The starting design is a nanobody modelled against the outer-membrane lipoprotein LolB from Oxalobacteraceae, with its three binding loops (CDR1 to CDR3) resting across the target's β-strands. The target sequence may represent one domain of the protein. Every structure and outcome here is a computed prediction, untested by experiment.

Target sequence: MLKKLLPLTLVCLSLSACSTLSSPFSSGAAPSANTVAPYREQVELTGRLNVVYQKDDKPESATVNFNWQQTAQRTDVTLYSPVGSTLATIAVTPREAVLTQSGKAPRSAPDVDTLSAQMLGWSLPVSGLRDWLQGYAVGADGKRFVASPANDSVTTKDGWRLRYVSWQEVGQNAADKTPGALPQPRRIDAERNASAQADAVSLRIVLDPAPSAPAP

Starting nanobody: DVQLVESGGGLVQPGGSLRLSCAASGFTFSDHDMGWFRQAPGKEREFIGAIGGSFGTTYYEVSEKGRFTISRDNSKNTLYLQMNSLRPEDTAVYYCAALAADDNFFRVDYWGQGTLVTVSS

Co-folded model of the target and the binder:
Amino acid sequence: MLKKLLPLTLVCLSLSACSTLSSPFSSGAAPSANTVAPYREQVELTGRLNVVYQKDDKPESATVNFNWQQTAQRTDVTLYSPVGSTLATIAVTPREAVLTQSGKAPRSAPDVDTLSAQMLGWSLPVSGLRDWLQGYAVGADGKRFVASPANDSVTTKDGWRLRYVSWQEVGQNAADKTPGALPQPRRIDAERNASAQADAVSLRIVLDPAPSAPAP
Amino acid sequence: DVQLVESGGGLVQPGGSLRLSCAASGFTFSDHDMGWFRQAPGKEREFIGAIGGSFGTTYYEVSEKGRFTISRDNSKNTLYLQMNSLRPEDTAVYYCAALAADDNFFRVDYWGQGTLVTVSS
Repeated sequence: MLKKLLPLTLVCLSLSACSTLSSPFSSGAAPSANTVAPYREQVELTGRLNVVYQKDDKPESATVNFNWQQTAQRTDVTLYSPVGSTLATIAVTPREAVLTQSGKAPRSAPDVDTLSAQMLGWSLPVSGLRDWLQGYAVGADGKRFVASPANDSVTTKDGWRLRYVSWQEVGQNAADKTPGALPQPRRIDAERNASAQADAVSLRIVLDPAPSAPAP
Repeated sequence: DVQLVESGGGLVQPGGSLRLSCAASGFTFSDHDMGWFRQAPGKEREFIGAIGGSFGTTYYEVSEKGRFTISRDNSKNTLYLQMNSLRPEDTAVYYCAALAADDNFFRVDYWGQGTLVTVSS
């Protein structure tokens, strides 16, 4: 019995790495001391994203607003200009990613990171962000990382360096800072160095405070 | 009481080098990206480059690539600008800047007082 479960466990871990919407954190144990909220398969997040990327061997920068809508089976990202015009939409399911730029025909591919690099000029790591936006990651050692002010940095197994730079308190008591408010990531820095397969990318993400929603 | 205090400016001949320092206090230095700017007489203040607080990654204005090097020492709360192969057009007041730690990326939250660099034969 134990021998047969080991191969299945390894397959499940590999499925969580790059191309699935399944998160190991939705079925894992709650974090000790509860430094962030338990992982939620259904969530809506908004914020701003700055990216520094390479174009014709020169660094370029872009800043966008975003909406992130996520369920267990789907992620929908909308990128907006600073004045609210839709720039692009990205829909990810277990089967495919579809990216639509405003005024252009949609394109699809199985790998959202490659698709975003081709169409936007930079890779948006949607599968990683599904965990990182909530303070969760799989480290380079394959182990669970849960962010806190005291433990704010990790290198993921996909080669991204993360730092949780600043925090905000959310929940029913966040405004008056009474006990029971949970720290939520506010600013996340994520960076991937250049390699033979990909150019360097630096992301700076700031999450809006959650609307006055109760804990999940 | 945020303070950014530049030092190391002065008069240098063309082809020379200078190293500017910026001592920071009154805020969490490692949470801020840091930048160098300059303002030549009669010109608008211009961006030279920046260095990240999280990973120390540098970004330079393309025209300054290879001559200028930005570094930081978070244990000393100090930002540096090494300037090599200086030219008369590099004459300017050089400003240290703490960039936003929040949702207005590359906005300057705090400015230093500036230090004058004069490149003249």

Residues are numbered sequentially along each chain, without an antibody numbering scheme. The target's surface is rich in charge: binder Asp31 in CDR1 forms a salt bridge with target Arg163, and binder Asp33 pairs with target Arg187 and Arg204, though it also lies near the like-charged target Asp189. CDR2 covers the patch around target Arg163 and Glu191, while Phe105 in CDR3 rests on target Arg48, Asn50, Arg204 and Val206.

Each round mutates the best design so far, called the baseline, and is judged against it.

## Round 1: Position 57

Q: Binder Thr57 in CDR2 lies against target Glu191 and hydrogen-bonds to it. What happens on mutating threonine 57 to asparagine?

A: The variant scores below the baseline and is dropped. It has no reliably predicted pose, so its contacts are unknown. Asparagine can also hydrogen-bond, but threonine's compact, branched shape may fit better.

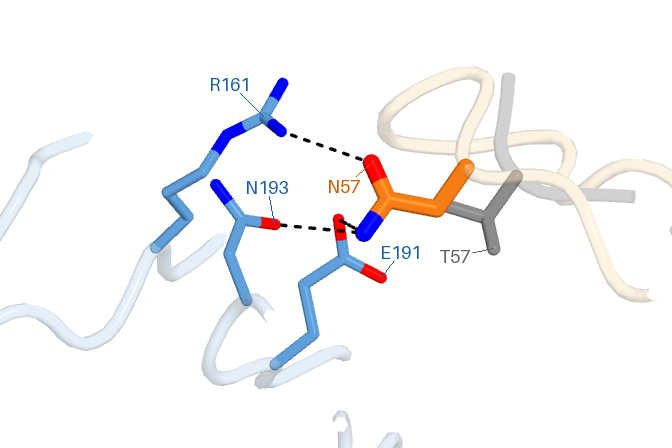
Threonine 57 (gray) to asparagine (orange), with target Arg161, Glu191 and Asn193 in blue. The close-ups each come from a single predicted structure, whose polar contacts are dashed; the text counts only contacts that most of the models share.

## Round 2: Position 55

Q: Binder Phe55 in CDR2 spreads over target Arg161, Leu162, Arg163, Asp189 and Glu191. How does phenylalanine 55 to methionine fare?

A: It scores far below the baseline, and the nanobody cannot be placed with confidence. Long charged side chains have nonpolar stems, which a flat ring probably covers better than a flexible chain does. Phe55 stays.

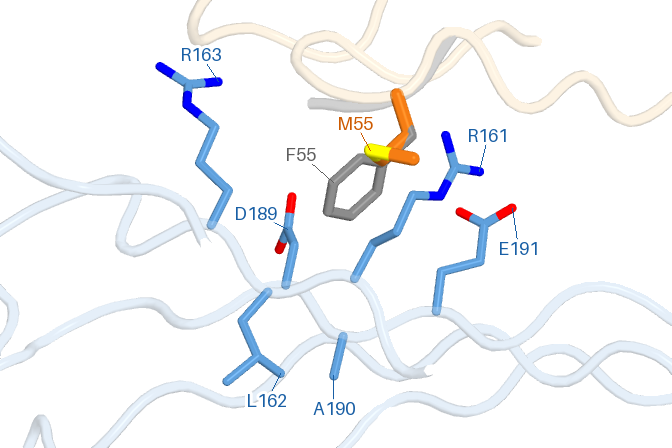
Phenylalanine 55 to methionine, overlaid on the earlier pose near target Arg161, Arg163 and Glu191.

## Round 3: Position 104

Q: Binder Asn104 in CDR3 only grazes target Arg48. What comes of changing asparagine 104 to glycine?

A: This design scores above the baseline and replaces it. Gly104 just brushes target Asn50, Ser61 and Thr63, too lightly to explain the gain. Glycine allows unusual backbone angles, so it may help the loop settle.

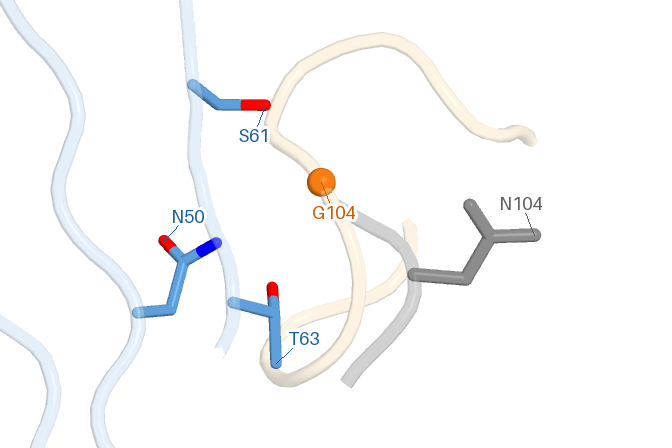
Asparagine 104 to glycine near target Asn50, Ser61 and Thr63, with the old binder overlaid on the new pose.

## Round 4: Position 30

Q: The backbone of binder Ser30 in CDR1 hydrogen-bonds to target Arg163. What does serine 30 to aspartate do?

A: It scores about level with the baseline, so serine remains. Asp30 makes the same backbone bond and gains no salt bridge. A nearby opposite charge does not guarantee a pairing.

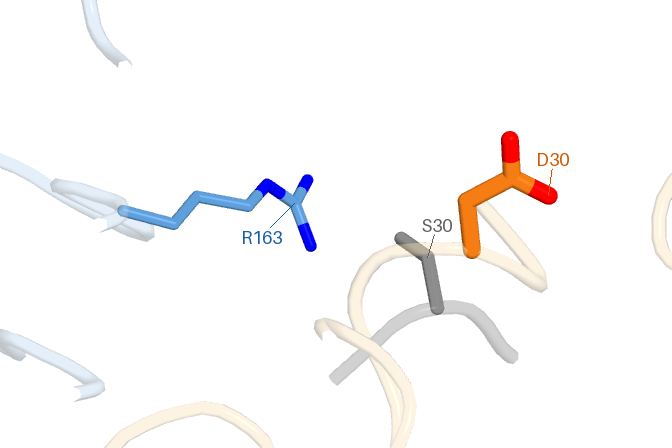
Serine 30 to aspartate beside target Arg163.

## Round 5: Positions 103 and 105

Q: In the current CDR3, Asp103 lightly contacts target Asn50 and Thr63. Binder Phe105 now rests on target Val52 and Pro59, with a backbone hydrogen bond to Ser61. What follows from aspartate 103 to glutamate together with phenylalanine 105 to isoleucine?

A: The pair scores below the baseline and is discarded. Neither new residue holds a consistent contact, and binder Phe55 loses touch with target Ala190. Losing the ring's packing at 105 is a plausible cause, but the two mutations cannot be separated.

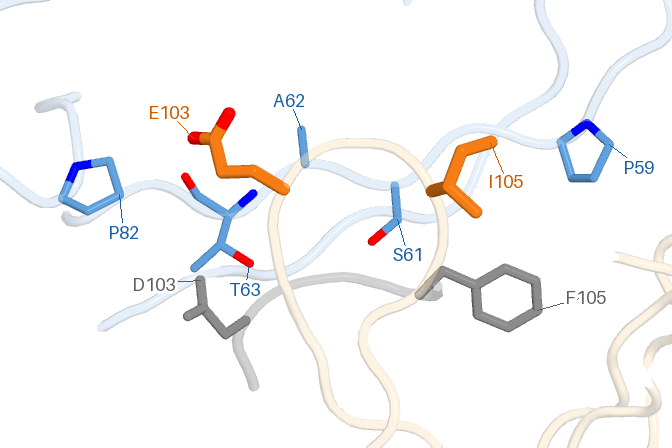
Aspartate 103 to glutamate and phenylalanine 105 to isoleucine near target Pro59, Ser61 and Thr63, with the old binder overlaid on the new pose.

## Round 6: Position 55

Q: Binder Phe55 covers target Arg161 through Arg163 and Asp189 through Glu191. Where does phenylalanine 55 to arginine land?

A: Far below the baseline, with no dependable pose, so phenylalanine is kept. Arginine could in principle pair with the target's acids, but it may be repelled by the neighbouring arginines, and it gives up the aromatic ring.

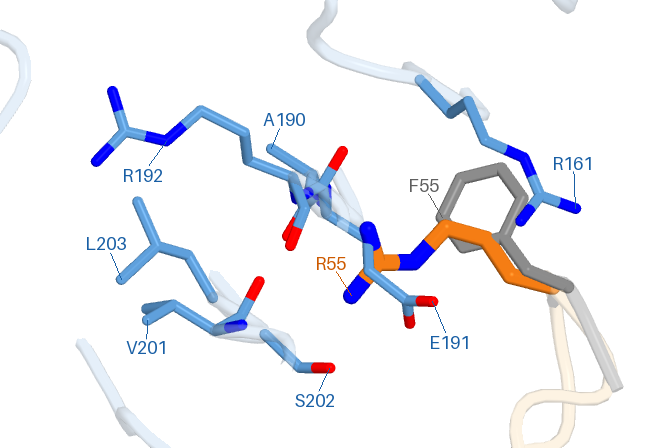
Phenylalanine 55 to arginine, overlaid on the earlier pose near target Arg161, Glu191 and Ser202.

## Round 7: Position 106

Q: Binder Phe106 in CDR3 just reaches target Pro59. What is the effect of phenylalanine 106 to tryptophan?

A: The variant scores below the baseline and is set aside. Trp106 presses on target Val52 and Pro59, the pose shifts, and binder Asp102 and Gly104 gain backbone hydrogen bonds to target Ser61. However, binder Phe55 comes away from target Asp189 and Ala190. The larger ring may force a less favorable seating, though the contacts alone do not settle this.

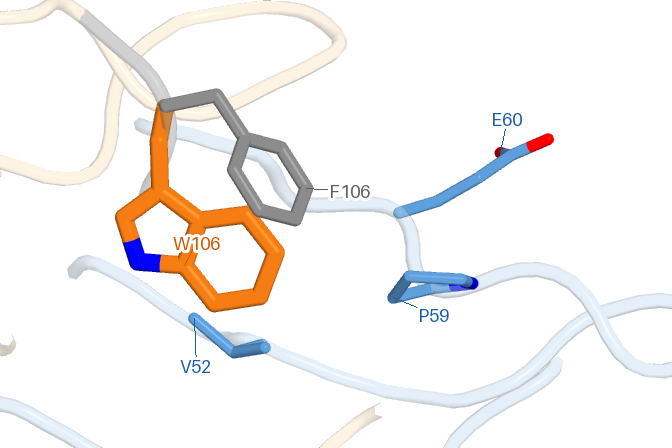
Phenylalanine 106 to tryptophan with target Val52, Pro59 and Glu60.

## Round 8: Positions 100 and 105

Q: In CDR3, Ala100 has no lasting target contact, while Phe105 lies on target Val52 and Pro59 and bonds through its backbone to Ser61. How do alanine 100 to serine and phenylalanine 105 to proline fare together?

A: They score above the baseline, and both carry forward. Ser100 finds no regular partner, and Pro105 sits against target Asn50. Proline restricts the backbone and may steady a useful loop shape, but neither mutation can be credited alone.

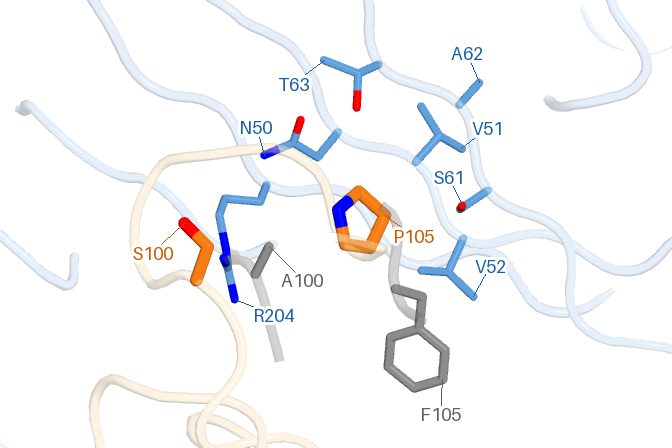
Alanine 100 to serine and phenylalanine 105 to proline, with target Asn50, Val52, Ser61 and Arg204.

## Round 9: Position 105

Q: With binder Pro105 against target Asn50, what does proline 105 to isoleucine bring?

A: The result scores below the baseline, and proline stays. Ile105 makes no stable contact, and binder Phe55 loses target Ala190, as in round 5. Hydrophobicity alone seems insufficient here; isoleucine's branching near the backbone may suit the loop poorly.

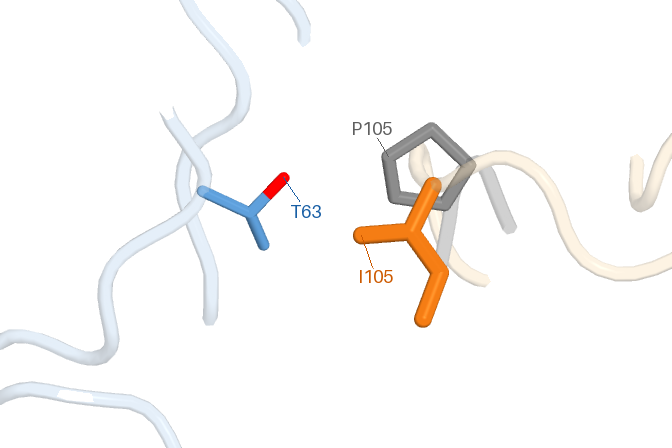
Proline 105 to isoleucine near target Thr63, with the old binder overlaid on the new pose.

## Round 10: Position 101

Q: Binder Ala101 in CDR3 makes a backbone hydrogen bond to target Arg187. What happens with alanine 101 to glutamate?

A: The two designs score about the same, and alanine is retained. Glu101 lies along target Arg187, forms a salt bridge with it and makes a backbone bond to target Arg204, while binder Phe106 gains target Val52. The cost of stripping water from the charges may cancel the benefit of pairing them.

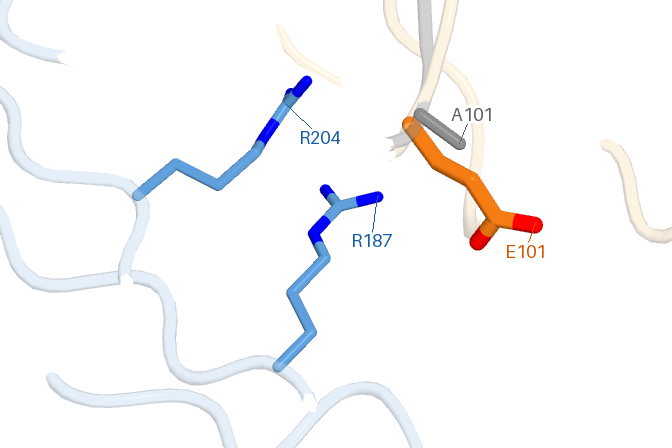
Alanine 101 to glutamate with target Arg187 and Arg204.

## Round 11: Position 53

Q: Binder Gly53 in CDR2 skims target Arg163. How does glycine 53 to lysine turn out?

A: It scores far below the baseline and yields no trustworthy pose, so glycine remains. A long, positive side chain may crowd the interface, repel the target's arginines or distort the loop.

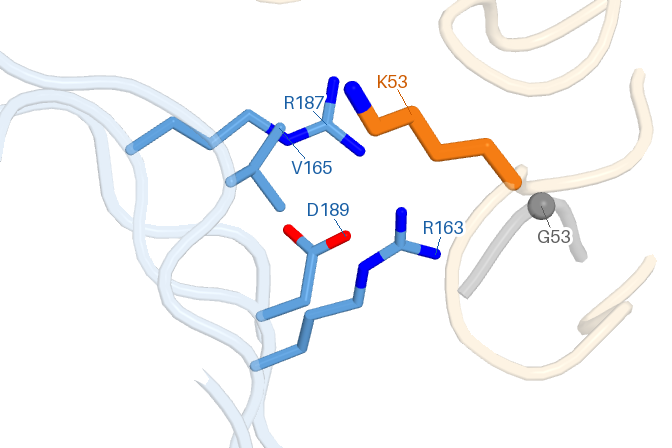
Glycine 53 to lysine with target Arg163, Val165, Arg187 and Asp189.

## Round 12: Position 52

Q: Binder Gly52, also in CDR2, has no consistent contact with the target. What about glycine 52 to methionine?

A: Scoring above the baseline, this variant becomes the new one. Binder Met52 nestles against target Val52, Glu191 and Ser202, and the pose shifts. Backbone hydrogen bonds appear from binder Phe55 to target Arg161 and Glu191, and from binder Thr57 to Glu191. Meanwhile Phe55 leaves target Asp189 and Ala190, and binder Pro105 leaves target Asn50. Methionine probably fills an empty space and reseats CDR2 well enough to outweigh those losses.

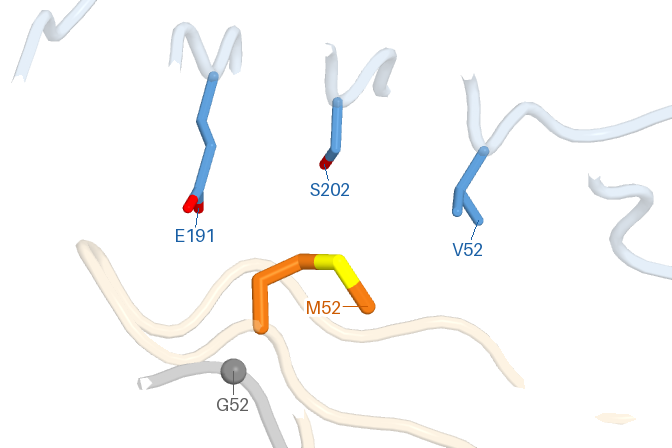
Glycine 52 to methionine with target Val52, Glu191 and Ser202.

## Round 13: Positions 30 and 52

Q: Binder Ser30 bonds through its backbone to target Arg163, and binder Met52 rests on target Val52, Glu191 and Ser202. What results from serine 30 to isoleucine plus methionine 52 to glutamine?

A: The combination scores far below the baseline, and neither is kept. Ile30 retains the backbone bond and adds packing against Arg163. Gln52 hydrogen-bonds to Glu191 and Ser202 but no longer rests on Val52. Binder Phe55 regains target Asp189 and Ala190, and binder Ser100 gains a backbone bond to target Arg204, yet the CDR2 backbone bonds from round 12 vanish. Glutamine may undo the seating that methionine supports, although Ile30 could share the blame.

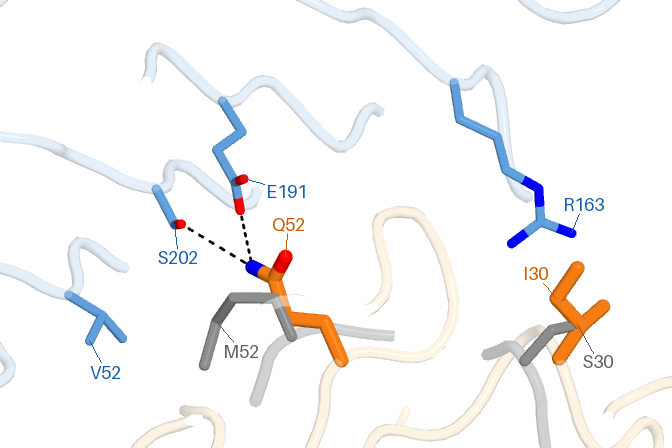
Serine 30 to isoleucine and methionine 52 to glutamine, with target Val52, Arg163, Glu191 and Ser202.

## Round 14: Positions 30 and 55

Q: Binder Ser30 has its backbone bond to target Arg163. Binder Phe55 covers target Arg161 through Arg163 and Glu191, with backbone bonds to Arg161 and Glu191. How do serine 30 to glutamate and phenylalanine 55 to glutamate perform?

A: Together they score far below the baseline and are rejected, their pose uncertain. The other replacements of Phe55 make the missing ring the likelier cause, though this round does not isolate it.

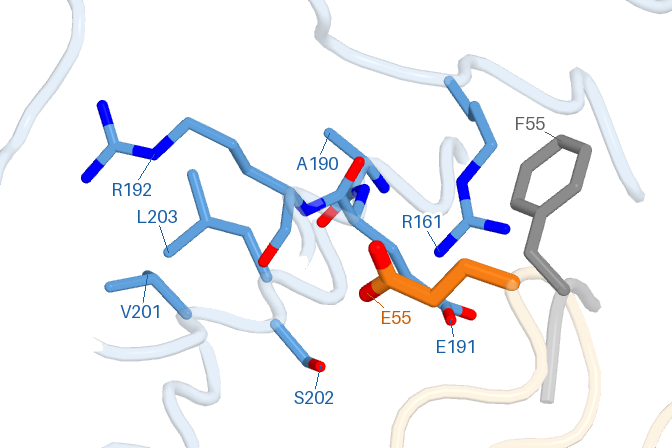
Phenylalanine 55 to glutamate, overlaid on the earlier pose near target Arg161, Glu191 and Arg192.

## Round 15: Position 55

Q: Binder Phe55 still spans target Arg161 through Arg163 and Glu191. What does phenylalanine 55 to threonine do?

A: It scores far below the baseline, which stands, and no convincing pose emerges. Threonine is probably too small to cover the patch. With flexible, charged and small replacements all faring badly, the broad aromatic face appears to matter.

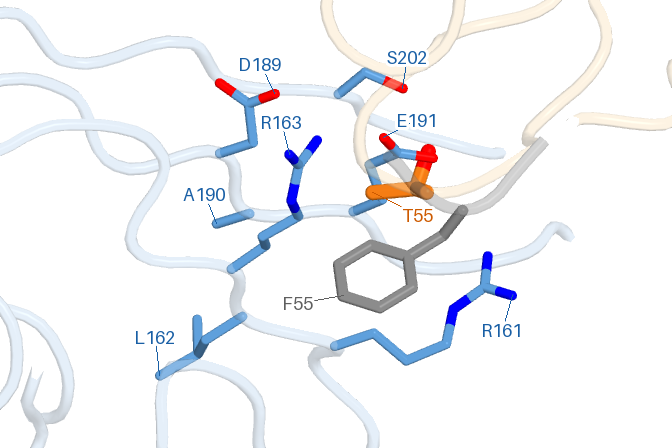
Phenylalanine 55 to threonine, overlaid on the earlier pose near target Arg161, Leu162, Arg163 and Glu191.

## Round 16: Position 101

Q: Binder Ala101 now sits against target Asn50 and Arg204, with a backbone hydrogen bond to Asn50. What comes of alanine 101 to proline?

A: It scores roughly even with the baseline and is not adopted. Pro101 keeps the packing without the hydrogen bond, and binder Phe106 slips off target Pro59. Added rigidity may offset those losses.

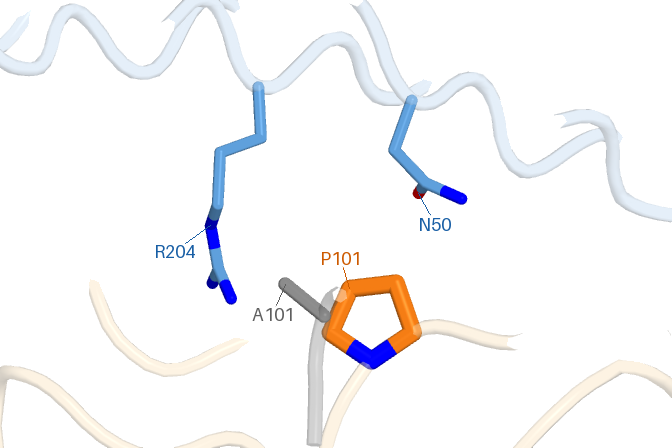
Alanine 101 to proline with target Asn50 and Arg204.

## Round 17: Position 54

Q: Binder Ser54 in CDR2 fits against target Arg163 and Asp189 and hydrogen-bonds to both. How does serine 54 to tyrosine fare?

A: Tyrosine scores below the baseline, so serine stays. Tyr54 leans on Arg163 without serine's hydrogen bonds. Backbone bonds also disappear from binder Ser30 to target Arg163, binder Asp31 to target Arg187, and binder Phe55 to target Glu191. The bulky ring likely pries open a close polar fit.

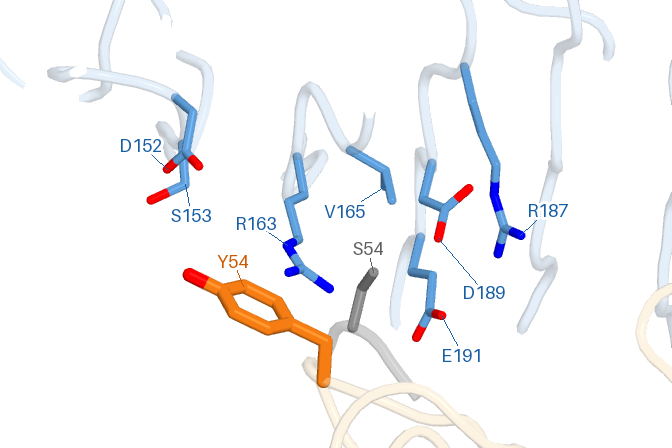
Serine 54 to tyrosine with target Arg163, Arg187, Asp189 and Glu191.

## What the predictions favor

The best design is the one from round 12, which scores far above the start and has a confidently predicted interface. It carries glycine 52 to methionine, alanine 100 to serine, asparagine 104 to glycine and phenylalanine 105 to proline.

Final nanobody: DVQLVESGGGLVQPGGSLRLSCAASGFTFSDHDMGWFRQAPGKEREFIGAIMGSFGTTYYEVSEKGRFTISRDNSKNTLYLQMNSLRPEDTAVYYCAALSADDGPFRVDYWGQGTLVTVSS

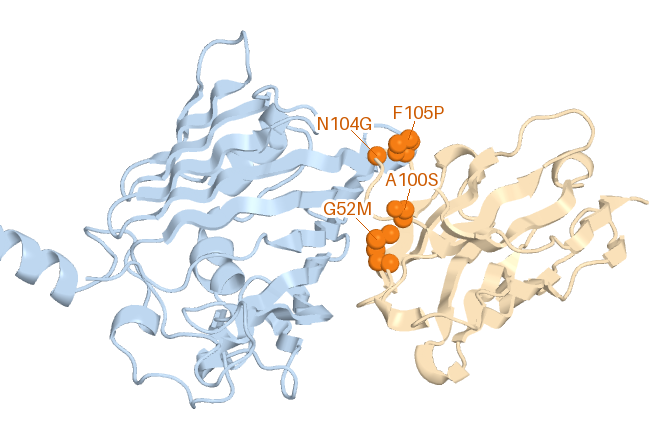
The final complex, with the target pale blue, the binder pale orange and side chains that differ from the start as orange spheres.

The predictions favor a binder anchored by CDR2. They prefer a nonpolar methionine at 52 reaching target Val52, glycine at 53, a small hydrogen-bonding serine at 54, an aromatic phenylalanine at 55 across target Arg161, Arg163 and Glu191, and threonine at 57 bonding to Arg161 and Glu191.

Around that core, binder Asp31, Asp33 and Asp102 pair with target Arg163, Arg204 and Arg48 respectively, binder Tyr59 lies among target Val52, Pro59 and Ser202, and framework Val62 meets target Asp57. These positions go unmutated, so their value is inferred from the modelled structure alone. In CDR3, loop shape seems to count for more than bulk: glycine is favored at 104, Ser100 and Pro105 as a pair, and phenylalanine over tryptophan at 106, while 101 tolerates glutamate or proline.

The predictions argue against replacing binder Phe55, putting large side chains at 53 or 54, using isoleucine at 105, or combining Gln52 with Ile30. Despite the target's many arginines, an added acid at 30 or 101 brings no clear gain, so filling space while preserving CDR2's fit looks more promising than adding charge.